# Designing a nanobody against a MazG catalytic domain

A tryptophan stands out in this largely helical site, with a tyrosine and a histidine to one side and a cluster of acidic side chains to the other. The target is the putative catalytic core domain protein of a MazG NTP pyrophosphohydrolase from the Rhizobium/Agrobacterium group. The structures and binding effects described here may be plausible, but all are computed, not measured.

Target: MSATFKELSDRIGQVGDLYARVHAIERSADWYLLKLTEELGELTAEHLLITGRAKPNADGSGGTREALENEAADLFGQFVLYLRANEIDIEAAIERKWLRHLDQYVALGTEI

Starting nanobody: QVQLQESGGGLVQAGGSLRLSCAASGSISSFKSMGWYRQAPGKEREFVAAIFKLGLTSYADSVKGRFTISRDNAKNTVYLQMNSLKPEDTAVYYCAVSRSSVGLGDYWGQGTQVTVSS

Structure prediction before any mutation:
Amino acid sequence: MSATFKELSDRIGQVGDLYARVHAIERSADWYLLKLTEELGELTAEHLLITGRAKPNADGSGGTREALENEAADLFGQFVLYLRANEIDIEAAIERKWLRHLDQYVALGTEI
Amino acid sequence: QVQLQESGGGLVQAGGSLRLSCAASGSISSFKSMGWYRQAPGKEREFVAAIFKLGLTSYADSVKGRFTISRDNAKNTVYLQMNSLKPEDTAVYYCAVSRSSVGLGDYWGQGTQVTVSS
């Protein structure tokens, strides 16, 4: 894990631990999967609002750059908590599953 | 700019029941969490129960099985059904809502007193 990503992940984990302790959250894998589903829905809603593809909210809320960024942050934060709860080394997994394809395309002469 | 008003508190004998309501001046469907906290004299405010946007709930161990949180989005209201009340449940009960996935509360009500006599 890169130093920058590791520091961010640790700080997100600290917030998640405090929140869960205060609110008696049972931190099962199901909890974080359900939270990911919720946050993906919220991000989708903001995306559709800002691109003019959804009916504006009755109270005028949402559809701003900041609202989109906040939902992206919520989704990312919950995903980090899922990874931590399941002890997933995401950098190793990304290297194995995704980043090896950079070498494949470079070998084929595809310009980055 | 959401205002919250609790109601339904009062005096009840141990073993009794009360239902608290928290009416919001605006839509509650956009909040990520809604919940109840309580504070007894001389003690810190403590978590009681929360309901989350997709309907998941959480309860403090001291109230599990006795208290039930619910909401009615159409009425912009959150409820706390309190059964099998005990003297240690005596406190001011506060409603709070949050726009944050991991926040404590952006808006708080003024509280309603619950007193449970032995």

Numbering runs sequentially along each chain, without an antibody scheme. At the start, the binder's CDR2 lies against the target's Trp31 and Glu38, and CDR3 reaches Tyr19 and Glu39. Lys32 in CDR1 faces the acidic cluster, while framework residues Tyr37 and Phe47 meet the target's His23. Each round modifies the best design so far and is compared with it.

## The aromatic patch and the acidic cluster

Round 1 introduces Ser30Arg + Phe52Tyr and is predicted to strengthen binding. In CDR2, Tyr52 keeps phenylalanine's contacts with the target's Tyr19, Ile25 and Trp31 and adds a hydrogen bond to Tyr19. In CDR1, where serine had no steady partner, Arg30 reaches the target's Asn57 and hydrogen-bonds to Ser61. Either could be responsible, and both are carried forward.

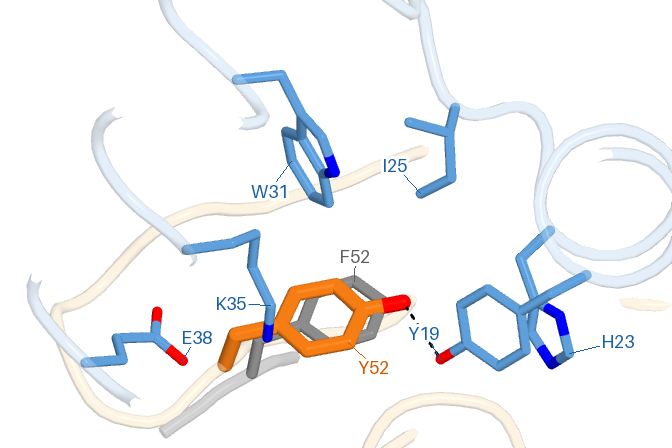
Phe52Tyr, with the old side chain gray, the new one orange, and target residues including Tyr19, Ile25 and Trp31 blue. Throughout, dashed lines are the polar contacts of just the one model drawn; some don't hold up in repeat predictions, and the text doesn't count them.

In round 2, Lys32His + Leu54Lys is expected to reduce affinity. Lys32 forms salt bridges with the target's Glu39, Glu71 and Asp74, whereas the mostly neutral histidine offers only hydrogen bonds. Lys54 in CDR2 stays against the target's Glu38 but loses Thr37. Poorer charge pairing is a likely cost, and the pair is dropped.

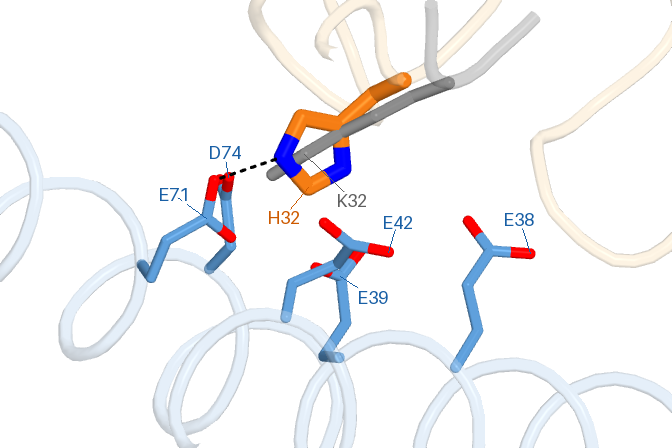
Lys32His beside the target's Glu39, Glu71 and Asp74.

Ser101His, in round 3, is predicted to impair binding. This CDR3 serine hydrogen-bonds to the target's Glu39 and Gln78 and rests against Asp74. Histidine keeps Glu39 but trades the other two for Tyr19, Lys35 and Glu38. The ring probably fits the serine's niche poorly, so serine stays.

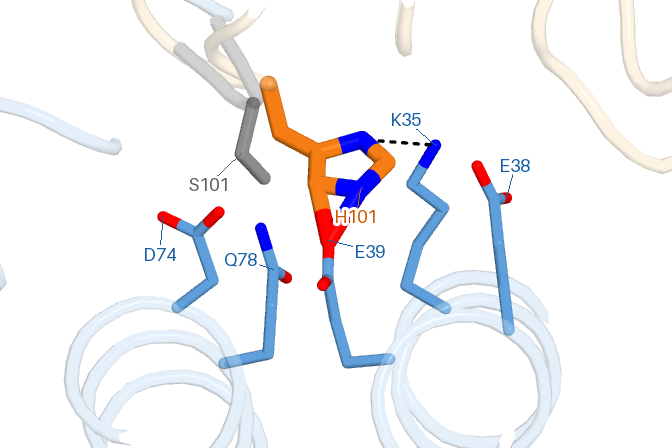
Ser101His among the target's Lys35, Glu39, Asp74 and Gln78.

Round 4 tests Lys53Arg, with no appreciable change in predicted binding. Both CDR2 side chains lie along the target's Glu38 and form a salt bridge with Glu42, so either positive group seems adequate. Lysine is retained.

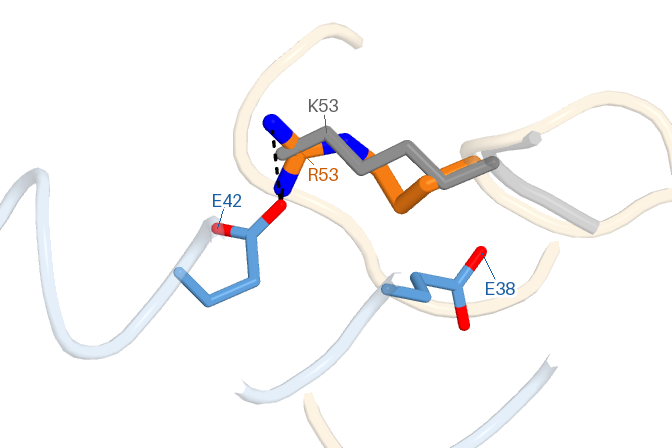
Lys53Arg with the target's Glu38 and Glu42.

Tyr52Arg + Ser101Ile follows in round 5 and is predicted to weaken binding greatly. Arg52 still hydrogen-bonds to the target's Tyr19 but loses Trp31, while Ile101 has no hydroxyl to offer Glu39 or Gln78. Aromatic packing and polar bonding are lost together, so their costs cannot be separated. Neither substitution is kept.

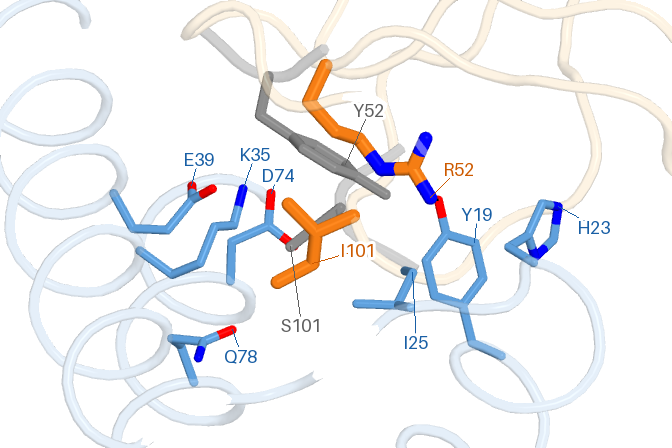
Tyr52Arg + Ser101Ile near the target's Tyr19, Ile25, Glu39 and Gln78.

## CDR1 and the CDR2 face

In round 6, Met34Leu leaves expected affinity about the same, and it is not adopted. Neither side chain at this CDR1 position steadily contacts the target. The bond from binder Ser101 to target Gln78 disappears here, as it also does in round 4, so that bond alone seems dispensable.

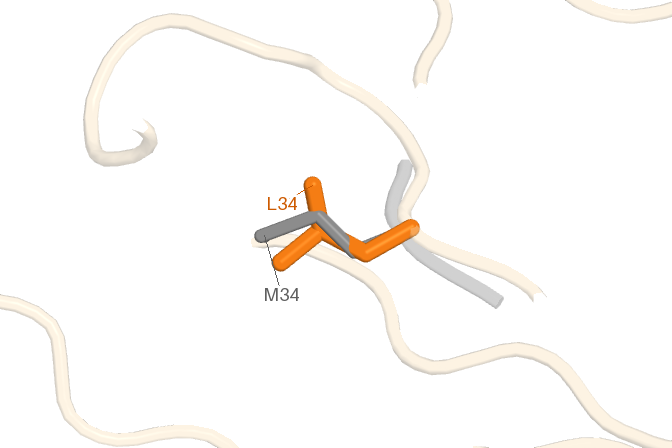
Met34Leu, with no target residue near enough to draw.

Round 7, Leu56Arg, also has little effect on predicted binding. The CDR2 leucine lies against the target's Trp31, Leu34 and Lys35, while arginine only grazes Trp31. Meanwhile, binder Tyr52 shifts from the target's Tyr19 and Ile25 to His23, and binder Leu104 meets Tyr19. These rearrangements may offset the loss. Leucine remains.

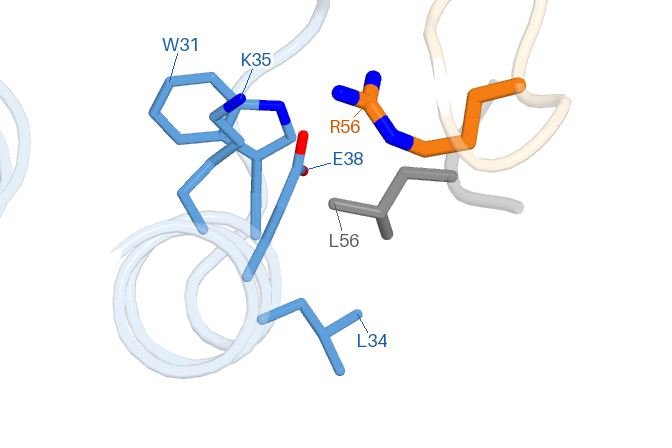
Leu56Arg beside the target's Trp31, Leu34 and Lys35.

With Leu54Val + Gly103Ala, round 8 is predicted to weaken binding. The shorter Val54 keeps the target's Glu38 but misses Thr37, and Ala103 in CDR3 stays at the fringe of Tyr19. Binder Tyr52 also loses its hydrogen bond to Tyr19. Shorter reach or a disturbed loop could be the cause, and both substitutions are set aside.

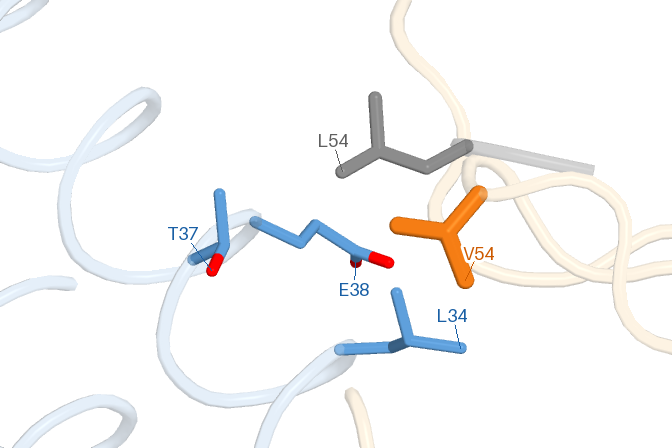
Leu54Val near the target's Leu34, Thr37 and Glu38.

Round 9 combines Ser33Thr + Lys53Val + Tyr59Met and is expected to reduce affinity. Binder positions 33 and 59 make only glancing contact before and after. Val53 cannot replace lysine's salt bridge to the target's Glu42, a plausible cost, although binder Arg30 also loses Asn57 and Ser61. The set is discarded.

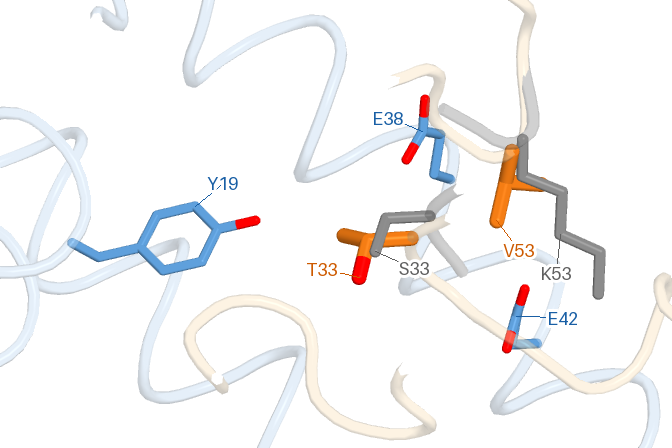
Lys53Val + Ser33Thr with the target's Tyr19, Glu38 and Glu42.

In round 10, Leu56Met is predicted to improve binding. Methionine meets the same target residues as leucine, Trp31, Leu34 and Lys35, so the contacts do not explain the gain. Its flexible, sulfur-containing chain may settle better against the tryptophan ring. Met56 joins the best design so far.

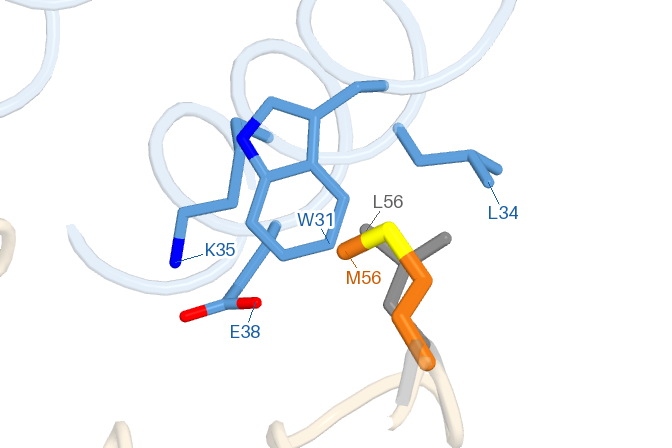
Leu56Met against the target's Trp31, Leu34 and Lys35.

## CDR3 and its surroundings

Arg99Leu + Val102Tyr + Gly103Leu, in round 11, is expected to reduce affinity sharply. Val102 contacts the target's Val15 and Tyr19; tyrosine gives up Val15, spreads to Gly16, Gln78 and Leu81, and hydrogen-bonds to Trp31. Binder positions 99 and 103 remain marginal, but Arg30 loses the target's Glu46, Asn57 and Ser61. The bulkier loop may shift the whole nanobody, and it is not kept.

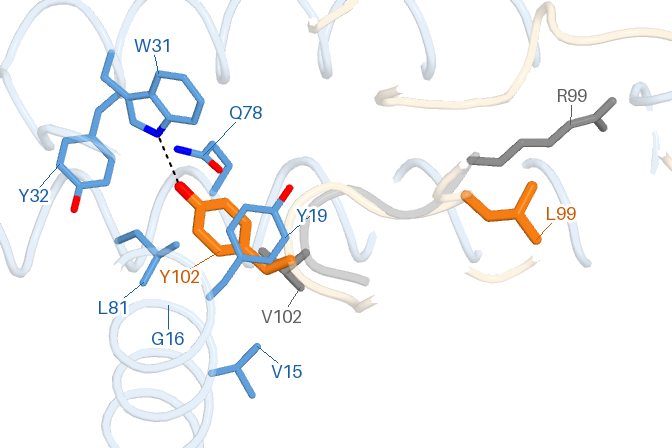
Val102Tyr + Arg99Leu near the target's Val15, Tyr19, Gln78 and Leu81.

Round 12 brings Leu54Val + Ser101Thr + Gly103Ser and is predicted to impair binding severely. Thr101 keeps a bond to the target's Gln78 but exchanges Glu39 and Asp74 for Tyr19 and Lys35. Val54 trades the target's Thr37 for Leu34, and Ser103 only skims Tyr19. A hydroxyl at binder position 101 may not be enough, though the companion substitutions cloud that inference. All are dropped.

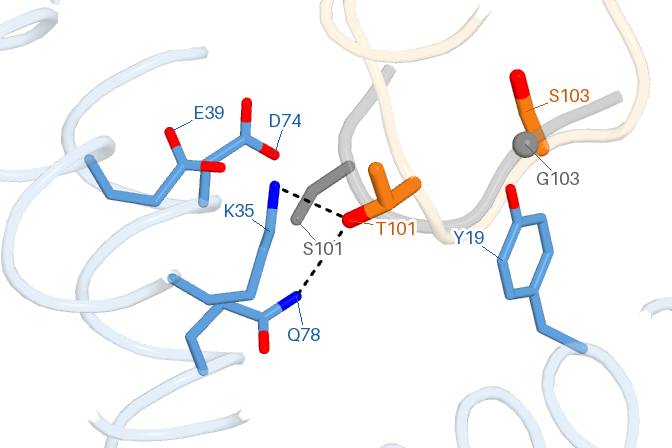
Ser101Thr + Gly103Ser near the target's Tyr19, Lys35, Glu39 and Gln78.

A large loss of predicted affinity accompanies Leu54Gln + Tyr59Leu + Ser101His in round 13. His101 again abandons the target's Asp74 and Gln78. Gln54 bonds to the backbone of the target's Leu34 but loses Thr37, and binder position 59 remains peripheral. Histidine is unfavorable alone and probably contributes here. None is retained.

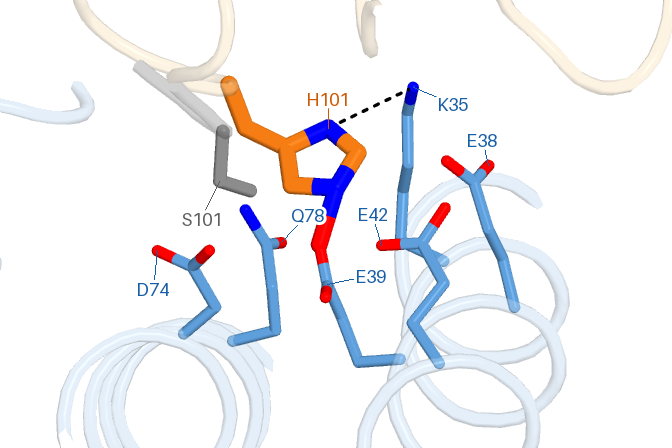
Ser101His with the target's Lys35, Glu39, Asp74 and Gln78.

In round 14, Ser101Tyr + Gly103His + Leu104Arg is predicted to weaken binding greatly. The model cannot place the nanobody reliably, so no new contacts can be assigned. Enlarging neighboring CDR3 residues may crowd the approach to the target's Tyr19 and Glu39. The existing loop stays.

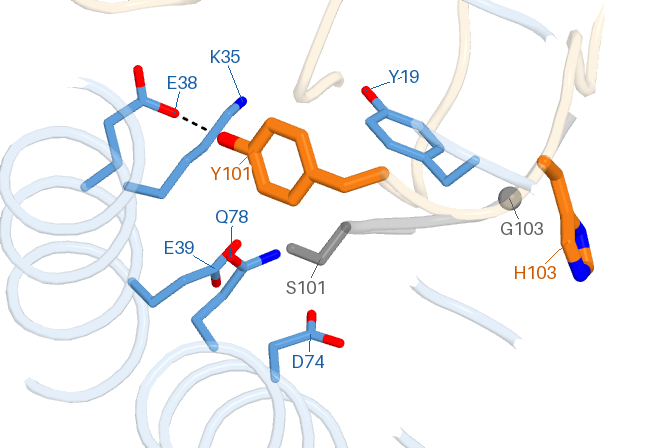
Ser101Tyr + Gly103His in an uncertain placement near the target's Tyr19 and Glu39.

## The histidine edge and the glutamine patch

Ser58Glu, in round 15, is predicted to impair binding. This CDR2 serine hydrogen-bonds to the backbone of the target's His23. Glutamate instead meets Trp31 and forms a salt bridge with Arg27, while binder Tyr52 loses Ile25 and Met56 loses Lys35. The new charge pair apparently fails to repay the disruption, so serine is kept.

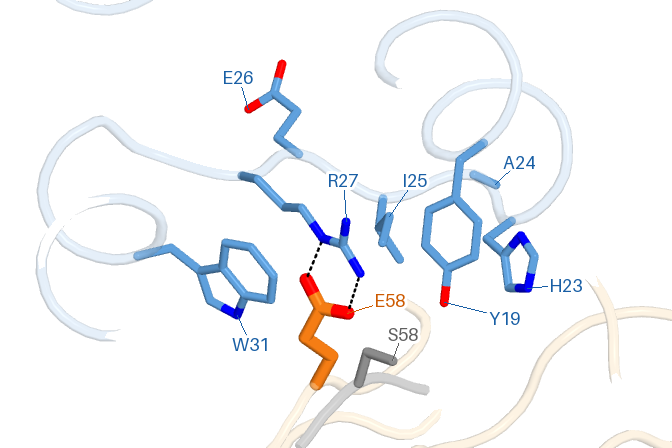
Ser58Glu among the target's His23, Arg27 and Trp31.

Round 16 introduces Ser29Tyr + Val102Glu + Gly105Pro and is expected to enhance affinity. Glu102 leaves the target's Val15, lies along Tyr19 and Leu81, and hydrogen-bonds to Gln78. Binder residues 53 and 54 gain backbone hydrogen bonds to the target's Glu38. Positions 29 and 105 have no steady contact before or after, although proline may stiffen CDR3. All three go forward, with the credit unresolved.

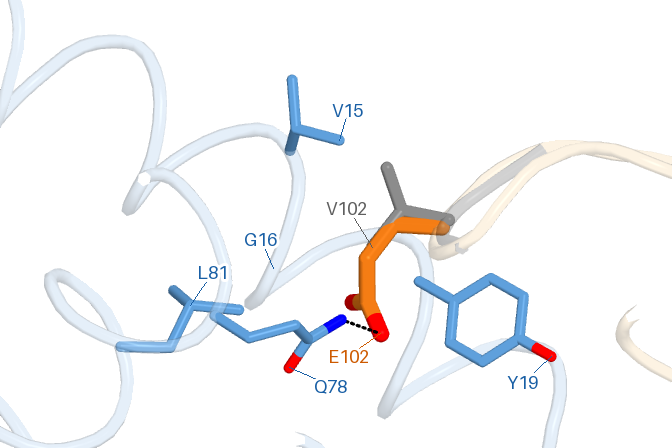
Val102Glu beside the target's Val15, Tyr19, Gln78 and Leu81.

In round 17, Met56Leu + Glu102Thr is predicted to weaken binding. Leu56 keeps the same target neighbors but reverses the favorable substitution of round 10. The short Thr102 loses the bond to the target's Gln78 and the contact with Leu81, and binder Ser101 loses Glu39. Both substitutions may contribute, and neither is adopted.

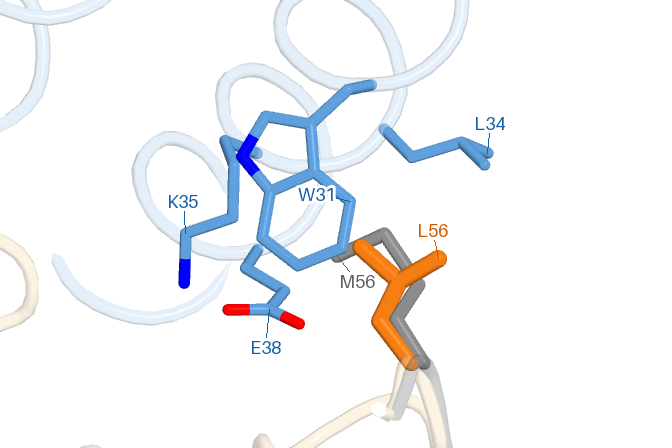
Met56Leu next to the target's Trp31, Leu34 and Lys35.

Thr57Glu + Glu102Thr, in round 18, is expected to reduce affinity. Binder position 57 only brushes the target's Trp31 either way, while Thr102 contacts Val15 in place of Tyr19, Gln78 and Leu81. Two unfavorable rounds with Thr102 suggest that glutamate's reach matters, though neither isolates it. The pair is dropped.

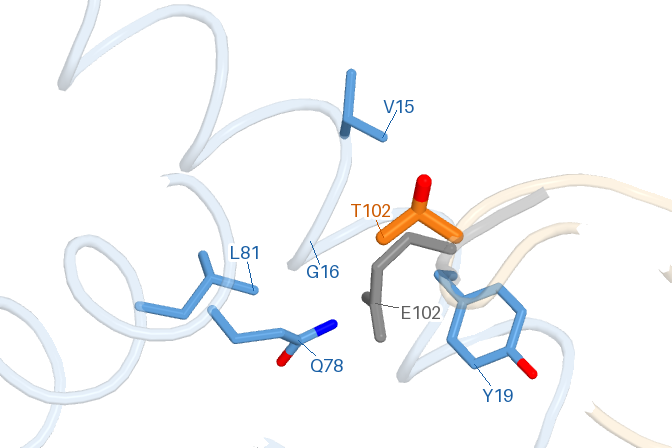
Glu102Thr near the target's Val15, Tyr19, Gln78 and Leu81.

Round 19 tests Ser101Arg, which is predicted to impair binding. Arginine replaces serine's hydrogen bonds with salt bridges to the target's Glu38 and Glu39, but brings its charge close to the positive Lys35. Binder Lys32 also loses some packing against Glu39. Repulsion may add to the poor fit inferred for other large residues here, and serine stays.

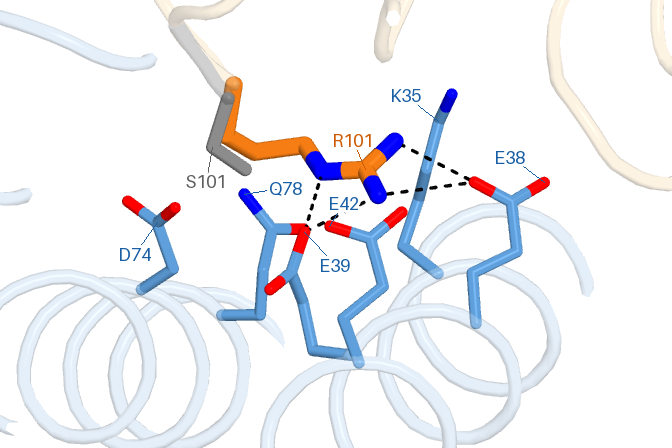
Ser101Arg among the target's Lys35, Glu38 and Glu39.

## What this target wants

The best design overall comes from round 16 and carries Ser29Tyr + Ser30Arg + Phe52Tyr + Leu56Met + Val102Glu + Gly105Pro. Its interface is modelled with confidence, and it is predicted to bind far more strongly than the starting nanobody.

Final nanobody: QVQLQESGGGLVQAGGSLRLSCAASGSIYRFKSMGWYRQAPGKEREFVAAIYKLGMTSYADSVKGRFTISRDNAKNTVYLQMNSLKPEDTAVYYCAVSRSSEGLPDYWGQGTQVTVSS

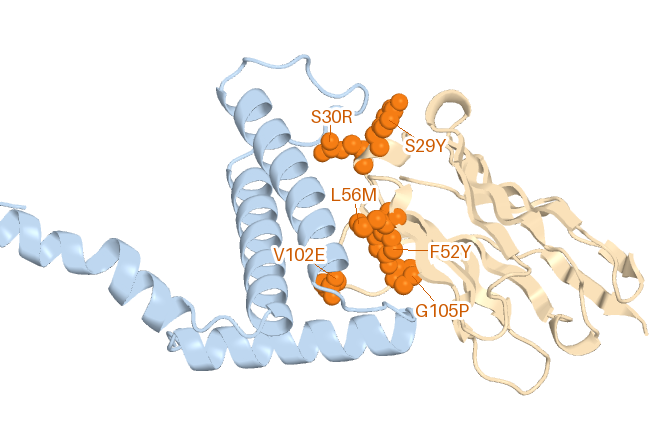
The final complex, with the target pale blue, the binder pale orange, and side chains that differ from the start as orange spheres.

The predictions favor positive charge at binder position 32, facing the target's Glu39, Glu71 and Asp74, and lysine or arginine at 53, facing Glu42. Around the target's Trp31, they favor tyrosine at binder position 52 and methionine at 56, with leucine at 54 reaching Thr37 and Glu38. The binder's Tyr37, Phe47 and Ser58 hold the His23 edge, although the two framework residues are untested.

In CDR3, the predictions favor a small serine at 101 beside the target's Glu39 and, more tentatively, glutamate at 102 reaching Gln78 and Leu81. They disfavor larger residues at 101, glutamate at 58, and combinations that remove the charge at 32 or 53 or replace Gly103. Even on this acidic surface, an extra salt bridge is not favored when it displaces a close-fitting serine.